Substitutions in a minibinder against a Desulfurococcus tRNA intron endonuclease

The target is the catalytic domain-containing tRNA intron endonuclease protein from Desulfurococcus.

Target sequence: MNGESGLRILFDPSTCRASTSDPRAVGILEEKWFGRRSRGDLVLDLVEVAYLILEKKAVVETATGVVLSSLEELMREAYGCFKDFFWPQLLVYKDLRDRGRRVRVVDQGRFLVKDKSGGLRLVYVLEEKKLISIDSIVKEAENARDNSLQLVLAIVSLQGDITYYEAGEVALG

Starting binder sequence: MKLLYIRKPTKQGLTPPVIFPADETIEFEPDPDSDFGSYDDDDDDDEFDRVEEQYIENNFGSFDNYFNR

This is the structural model for those sequences.
């Protein structure tokens, strides 16, 4: 329930992010690549917060002093932050972290990871059984290439299974 | 004309590419046997930080814009 074995960080429902300026918390979180510095604070995206709560590595509190130590409590307090696409994102984020990878969040459903060879990958989260235009994926692959990243599609099934594909584009003509 | 190719990582390596024209649509099917692998977390992160900064700059203009989006 309390954060004696974990961290306590400030959650802002209006931004759907958490932050801390506590040097101890910053040191622990930065070592594992949680969050990014912004104006002296370490700022975490919602998927990072949710992961830390699920792994019992952190709790969050609001500016009014409400302490949230489970994902259910967080969802109740910040319902508007949890759109339908949040769950596929969390599942992929957790899967990447559980494989021992450090993960940077760079947009909703887009993560940066490093492979064993030192190459960098952009993981793009998609859901099974949803039609998507190939052109939209080509554009993601082009964006990845332009940023020196290999695009990886993470396809989340209705059952929560994840399939990974490497993806790229080629122009003919 | 642009083409998309995809390849599945497996324990034996990447599968042969499957190719799609850009003017088509697709509906992905799950295959839980894919093997994305794992990573040891003791590496130097300077390249990772540079690429993240580049991605954020190219797609959002700045970290400030990213955090205020």
């Amino acid at each position: 329930m309390n954060g004696e074995s974990g961290l306590r960080i400030l959650f802002d429902p209006s931004t759907c992010r958490a932050s801390t300026s506590d040097p101890r918390a910053v040191g622990i979180l930065e070592e594992k690549w949680f969050g990014r510095r912004s104006r002296g604070d370490l700022v975490l995206d919602l998927v990072e917060v949710a992961y830390l709560i699920l792994e019992k590595k952190a709790v969050v509190e609001t500016a009014t002093g409400v302490v949230l130590s489970s994902l259910e409590e967080l969802m109740r307090e910040a319902y508007g932050c949890f759109k339908d696409f949040f769950w596929p994102q969390l599942l992929v984020y957790k899967d990447l972290r559980d494989r021992g990878r450090r993960v940077r969040v760079v947009d909703q459903g887009r993560f940066l990871v490093k492979d064993k060879s030192g190459g960098l990958r952009l993981v793009y989260v998609l859901e099974e059984k949803k039609l998507i235009s190939i052109d939209s994926i080509v554009k993601e692959a082009e964006n990845a290439r332009d940023n020196s990243l290999q695009l990886v599609l993470a396809i989340v099934s209705l059952q929560g299974d994840i399939t990974y594909y490497e993806a790229g584009e080629v122009a003919l003509g | 004309m642009k083409l998309l190719y995809i390849r599945k990582p497996t324990k034996q390596g990447l599968t042969p590419p499957v190719i799609f024209p850009a003017d088509e649509t697709i509906e992905f099917e799950p295959d839980p046997d894919s093997d994305f692998g794992s990573y040891d977390d003791d590496d130097d992160d300077d390249e990772f930080d540079r690429v993240e900064e580049q991605y954020i700059e190219n797609n959002f203009g700045s970290f400030d814009n990213y955090f205020n989006r």

All structures and binding outcomes here are computational predictions, and none has been measured experimentally.

1. E52M+F60Y weakens predicted binding relative to the starting design. In the binder's first helix, E52 forms salt bridges with target R36 and R104. Methionine stays against both arginines and reaches target V106, but cannot pair with their charges. Y60 adds a hydrogen bond to target D107. The lost charge pairing is a plausible cause, though neither substitution is tested alone.

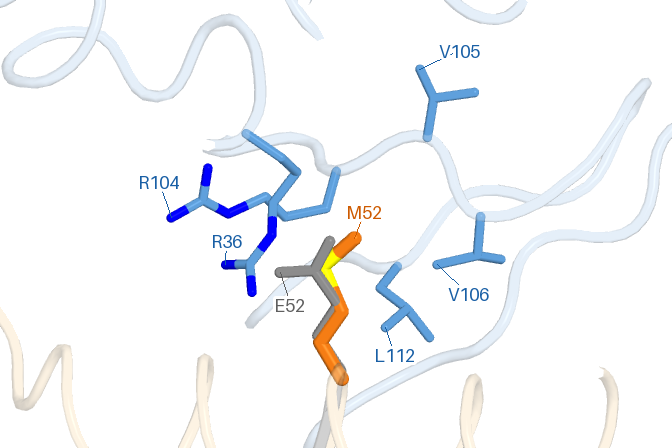
E52M beside target R36, R104, V106 and L112, with the old side chain gray, the new one orange and target residues blue. The close-ups each come from a single predicted structure, whose polar contacts are dashed; some don't hold up in repeat predictions, and the text doesn't count them.

2. Y5Q+Y39S+V51I gives a predicted loss. The loop residue Y39 lies against target R101, K114, D115 and K116, whereas the small serine offers only a backbone hydrogen bond to target R99. In the first strand, Q5 keeps the backbone bond to target G168, but its other contacts shift to target V170. I51 retains valine's neighbors, so the removal of aromatic surface seems the likelier cost.

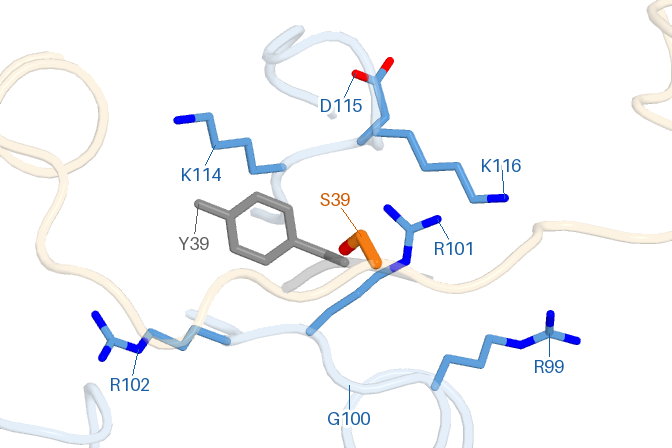
Y39S with target R99, R101, K114, D115 and K116.

3. With L4V+L14R+S34L, predicted affinity falls sharply. Shortening first-strand L4 gives up target I134, part of a hydrophobic patch with I137 and V138. In the loops, R14 gains a salt bridge to target E166 but approaches the like-charged target R121, and L34 loses serine's hydrogen bond to the target Y164 backbone. Poorer hydrophobic fit and charge repulsion may both contribute.

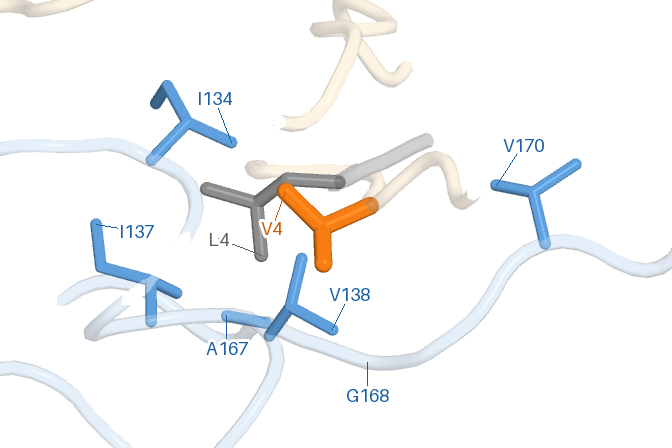
L4V with target I134, I137, V138 and G168.

4. F36H+Y66T makes predicted binding much weaker. The loop residue F36 nestles among target L96, R101, V113, R121, V152 and Y164, and the smaller, more polar histidine retains only Y164. In the second helix, T66 hydrogen-bonds to target R36 but gives up tyrosine's interactions with target R17, D45, V105 and V106. Both rings look like anchors, although their contributions cannot be separated.

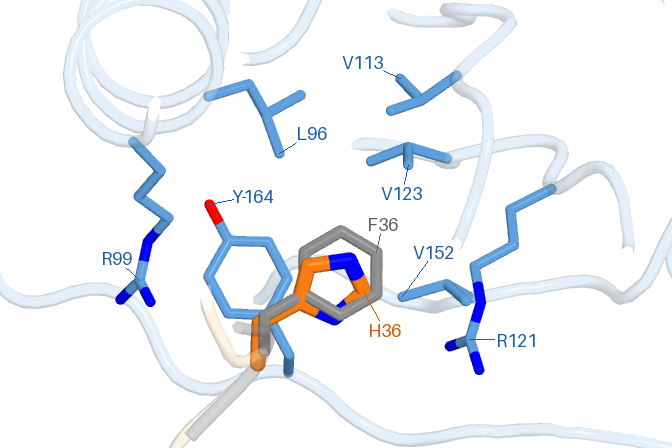
F36H with target L96, V113, R121, V152 and Y164.

5. Predicted affinity falls with E52A+F60Y+R69E. Alanine at helix position 52 forfeits the salt bridges to target R36 and R104, and reversing the charge of the terminal R69 removes its bridge to target D107. Y60 again hydrogen-bonds to target D107. This fits a preference for an acid at 52, but both variants that remove it also carry F60Y.

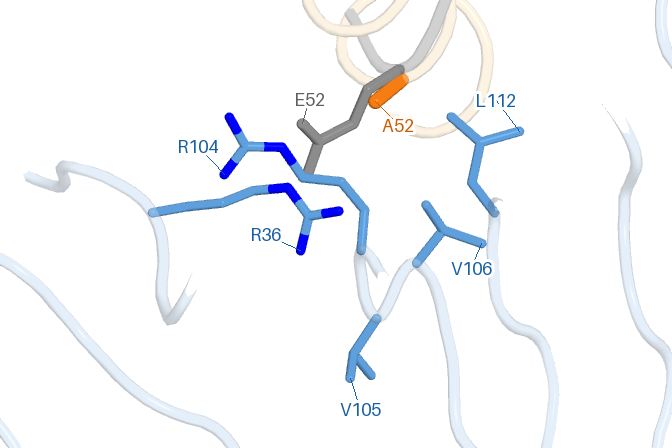
E52A with target R36, R104 and L112.

6. L3N+Y5Q+N59Y produces a predicted loss. N3 and Q5 preserve the first strand's backbone pairing with target V170 and G168, but N3 lacks leucine's nonpolar contacts with target V170 and L172. In the first helix, Y59 trades a hydrogen bond to target N143 for bonds to target D107 and R110. The result suggests that this strand needs hydrophobic side chains as well as backbone pairing.

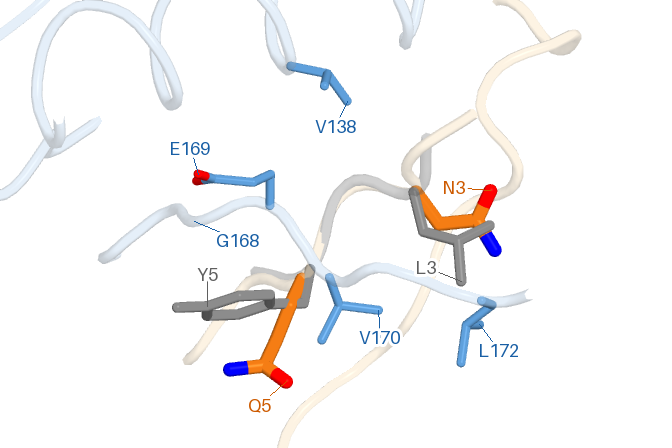
L3N and Y5Q with target G168, E169, V170 and L172.

7. For M1F+P32K+V51W, predicted binding is weaker. The terminal F1 adds contact with target L172, and the loop residue K32 forms a salt bridge with target D161. In the first helix, W51 keeps target L120 but exchanges target L149 for S148. Tryptophan may be too bulky for valine's place between the leucines, though the contacts give no clear explanation.

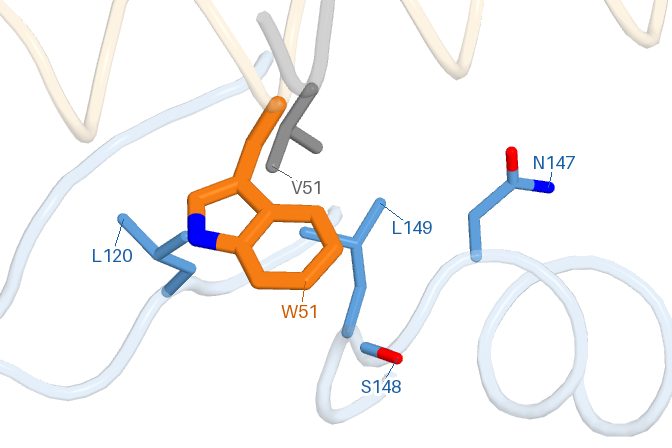
V51W with target L120, S148 and L149.

8. K8L strengthens predicted binding and becomes the running best. Both lysine and leucine at this first-strand position rest against target Y165, and binder E29 now makes a backbone hydrogen bond to that residue. Leucine probably suits the aromatic neighbor better because it supplies nonpolar surface without bringing a charge. The predicted gain belongs to this substitution alone.

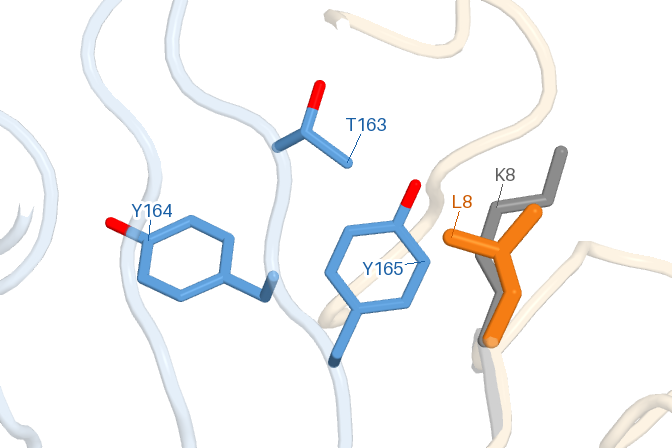
K8L with target T163, Y164 and Y165.

9. N58L weakens predicted binding relative to the running best. In the first helix, N58 hydrogen-bonds to target N147. Leucine is similar in size but has no polar side-chain group and only grazes that residue, while binder Y55 loses contact with target L149. This site appears to favor a hydrogen-bonding partner.

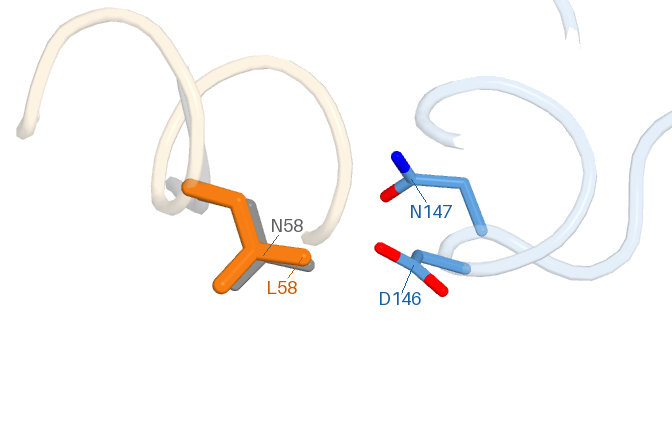
N58L with target D146 and N147.

10. S38Y+D45G+Y55E causes a large predicted loss, and the binder shifts on the target. In the first helix, Y55 lies against target V106, L122, N147 and L149, whereas E55 leaves this largely nonpolar surface and merely brushes target K114. In the loop, Y38 loses serine's contact with target R99, and G45 loses a salt bridge to target K114. Replacing the ring with a charge may destabilize the pose, but the shift obscures individual effects.

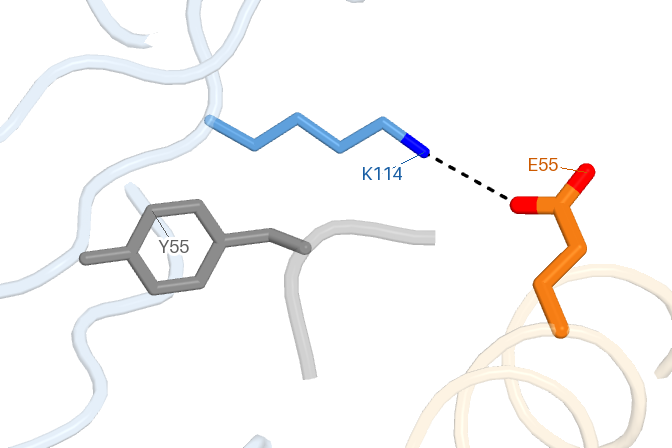
Y55E near target K114, with the old binder laid onto the new pose.

11. F36W+D41Y+F48L yields a predicted gain, and all three substitutions enter the running best. The loop residue W36 keeps target L96, R101, V152 and Y164 and extends to R121 and V123, suggesting room for a larger ring. Nearby, Y41 replaces a salt bridge to target R102 with side-chain packing. In the first helix, L48 keeps phenylalanine's neighbors, including target L112, V113 and L120. Better pocket filling is plausible, but tryptophan's share is not isolated.

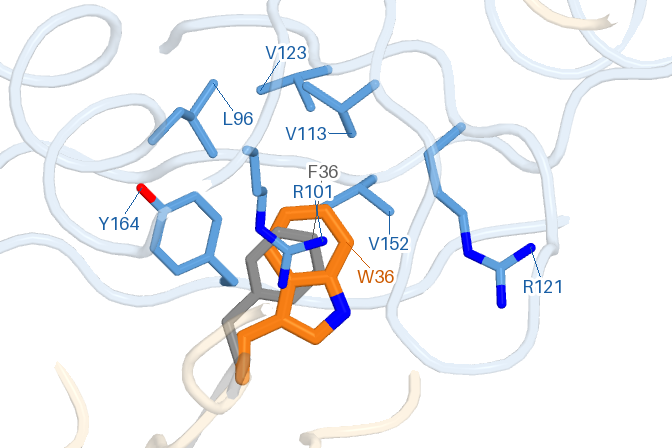
F36W with target L96, R101, R121, V123, V152 and Y164.

12. M1E+D31L+Y39E lowers predicted affinity markedly. E1 and L31 keep their backbone bonds to target L172 and T163, and L31 adds contact with target Y165. In the loop, E39 forms a salt bridge with target R101, but loses target K114 and brings negative charge close to target D115. As with Y39S, the result is consistent with a preference for an uncharged ring here, though other substitutions accompany both changes.

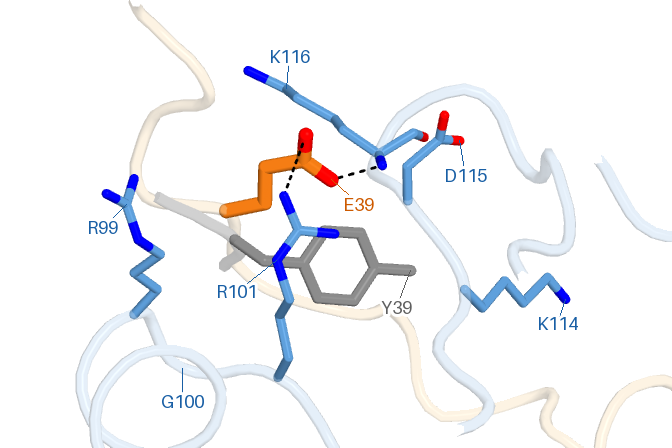
Y39E with target R101, K114, D115 and K116.

13. Predicted affinity rises with P9F+P30T, and both are carried forward. In the first strand, P9 makes only marginal contact. F9 settles against target V152, Y164, Y165 and E166 and forms a backbone hydrogen bond with Y164. The loop residue T30 keeps proline's neighbors, target E128 and S157, hydrogen-bonds to E128 and reaches target I155, D161 and T163. Proline lacks a backbone NH, so replacing it may improve both bonding and fit, with the credit undivided between the sites.

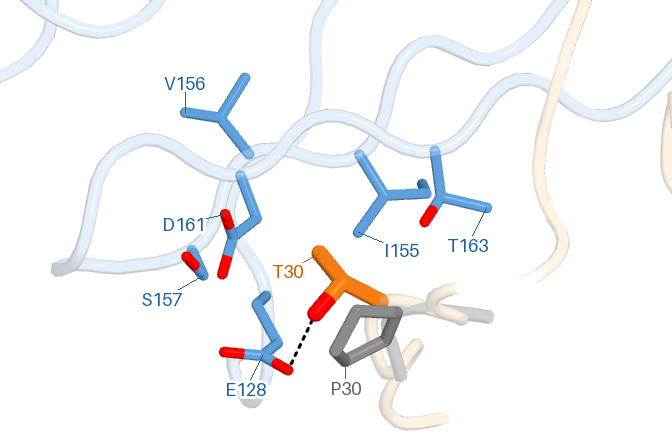
P30T with target E128, I155, S157, D161 and T163.

14. D40Y leaves predicted binding about the same and is not kept. The loop aspartate only skims target R99, while tyrosine lies against target R99 and G100. This added contact may be too superficial to matter, or may be offset by changes elsewhere, such as binder K2 losing its packing against target E142.

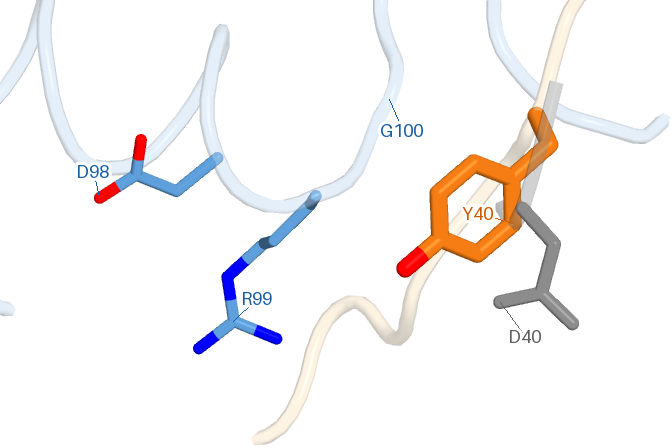
D40Y with target D98, R99 and G100.

15. I6L has no clear effect on predicted affinity, so the running best stands. Both first-strand side chains touch target Y165, and leucine also reaches target A167. They share size and hydrophobic character, and the site appears indifferent to their branching.

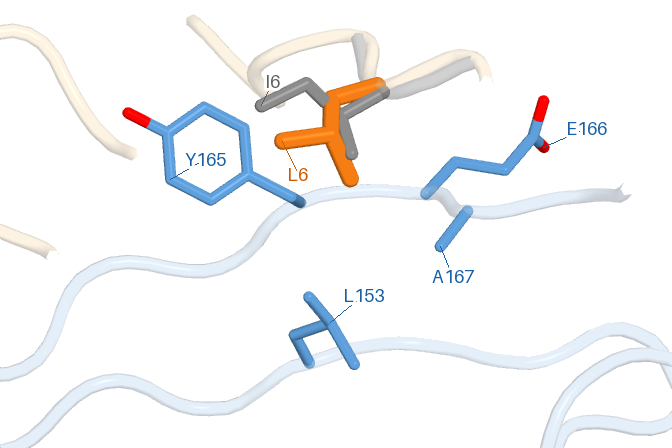
I6L with target Y165 and A167.

16. With E24D+D45N+D49E, predicted binding is essentially unchanged, and none is retained. In the loops, D24 preserves the backbone bond to target I134, and N45 stays against target W33 but loses the salt bridge to target K114. In the first helix, E49 exchanges bridges to target R36 and R104 for contact with W33. These bridges seem dispensable in this combination, perhaps partly because binder E52 remains available to the arginines.

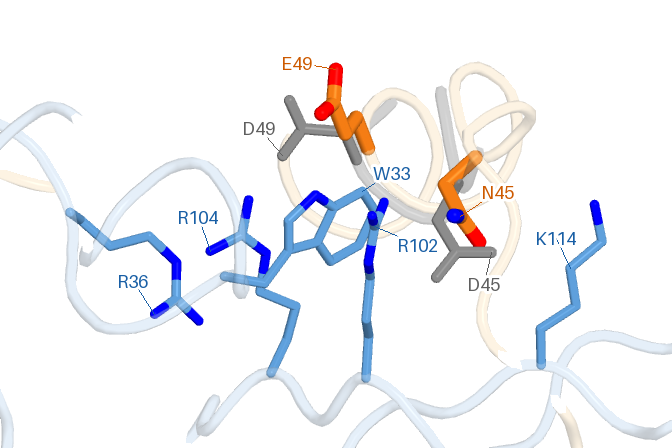
D45N and D49E with target W33, R36, R104 and K114.

17. S34A+E53A+D64E brings no clear predicted change and is not adopted. The loop residue A34 keeps contact with target T163 but loses the hydrogen bond to the target Y164 backbone. First-helix E53 has little contact to lose, and second-helix E64 swaps a hydrogen bond to target S38 for a salt bridge with target R39. Unless these effects cancel, serine's bond matters little, making its loss an unlikely explanation for variant 3.

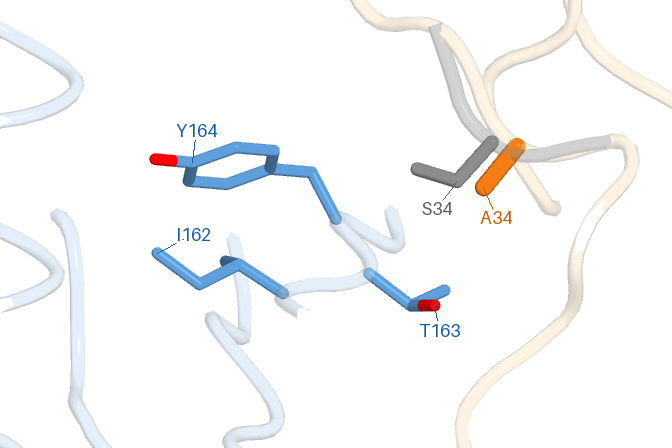
S34A with target I162, T163 and Y164.

The best design overall is variant 13, which carries K8L+P9F+P30T+F36W+D41Y+F48L. Its predicted binding is much stronger than that of the starting design, and its interface is modelled with confidence.

Final binder sequence: MKLLYIRLFTKQGLTPPVIFPADETIEFETDPDSDWGSYDYDDDDDELDRVEEQYIENNFGSFDNYFNR

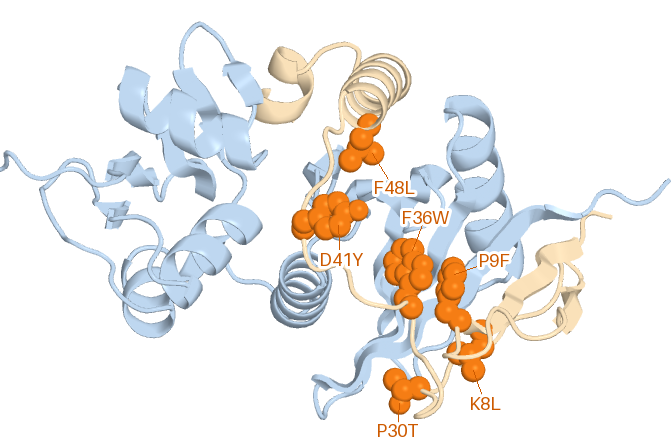
The whole final complex, with the target pale blue, the binder pale orange and side chains that differ from the start as orange spheres.

The predictions favor a binder strand that pairs with the target backbone from Y164 to V170 and presents hydrophobic side chains: leucine at 3, 4 and 8, aromatic rings at 5 and 9, and isoleucine or leucine at 6. In the long binder loop, they favor threonine at 30 near target E128, tryptophan at 36 among target L96, V123, V152 and Y164, and tyrosine at 39 beside target R101 and K116.

Along the binder helices, the predictions favor compact hydrophobic residues at 48 and 51 against target L120, glutamate at 52 facing target R36 and R104, tyrosines at 55 and 66 by target V106, and asparagine at 58 for target N147. Binder positions 24, 34, 40, 45, 49, 53 and 64 appear more tolerant. The predictions disfavor prolines at 9 and 30, replacing interface rings with small or charged residues, and placing like charges together, even where a new salt bridge forms. Only the preferences at 8 and 58 and the tolerance at 6 and 40 rest on single substitutions, and the rest are inferred from combined changes.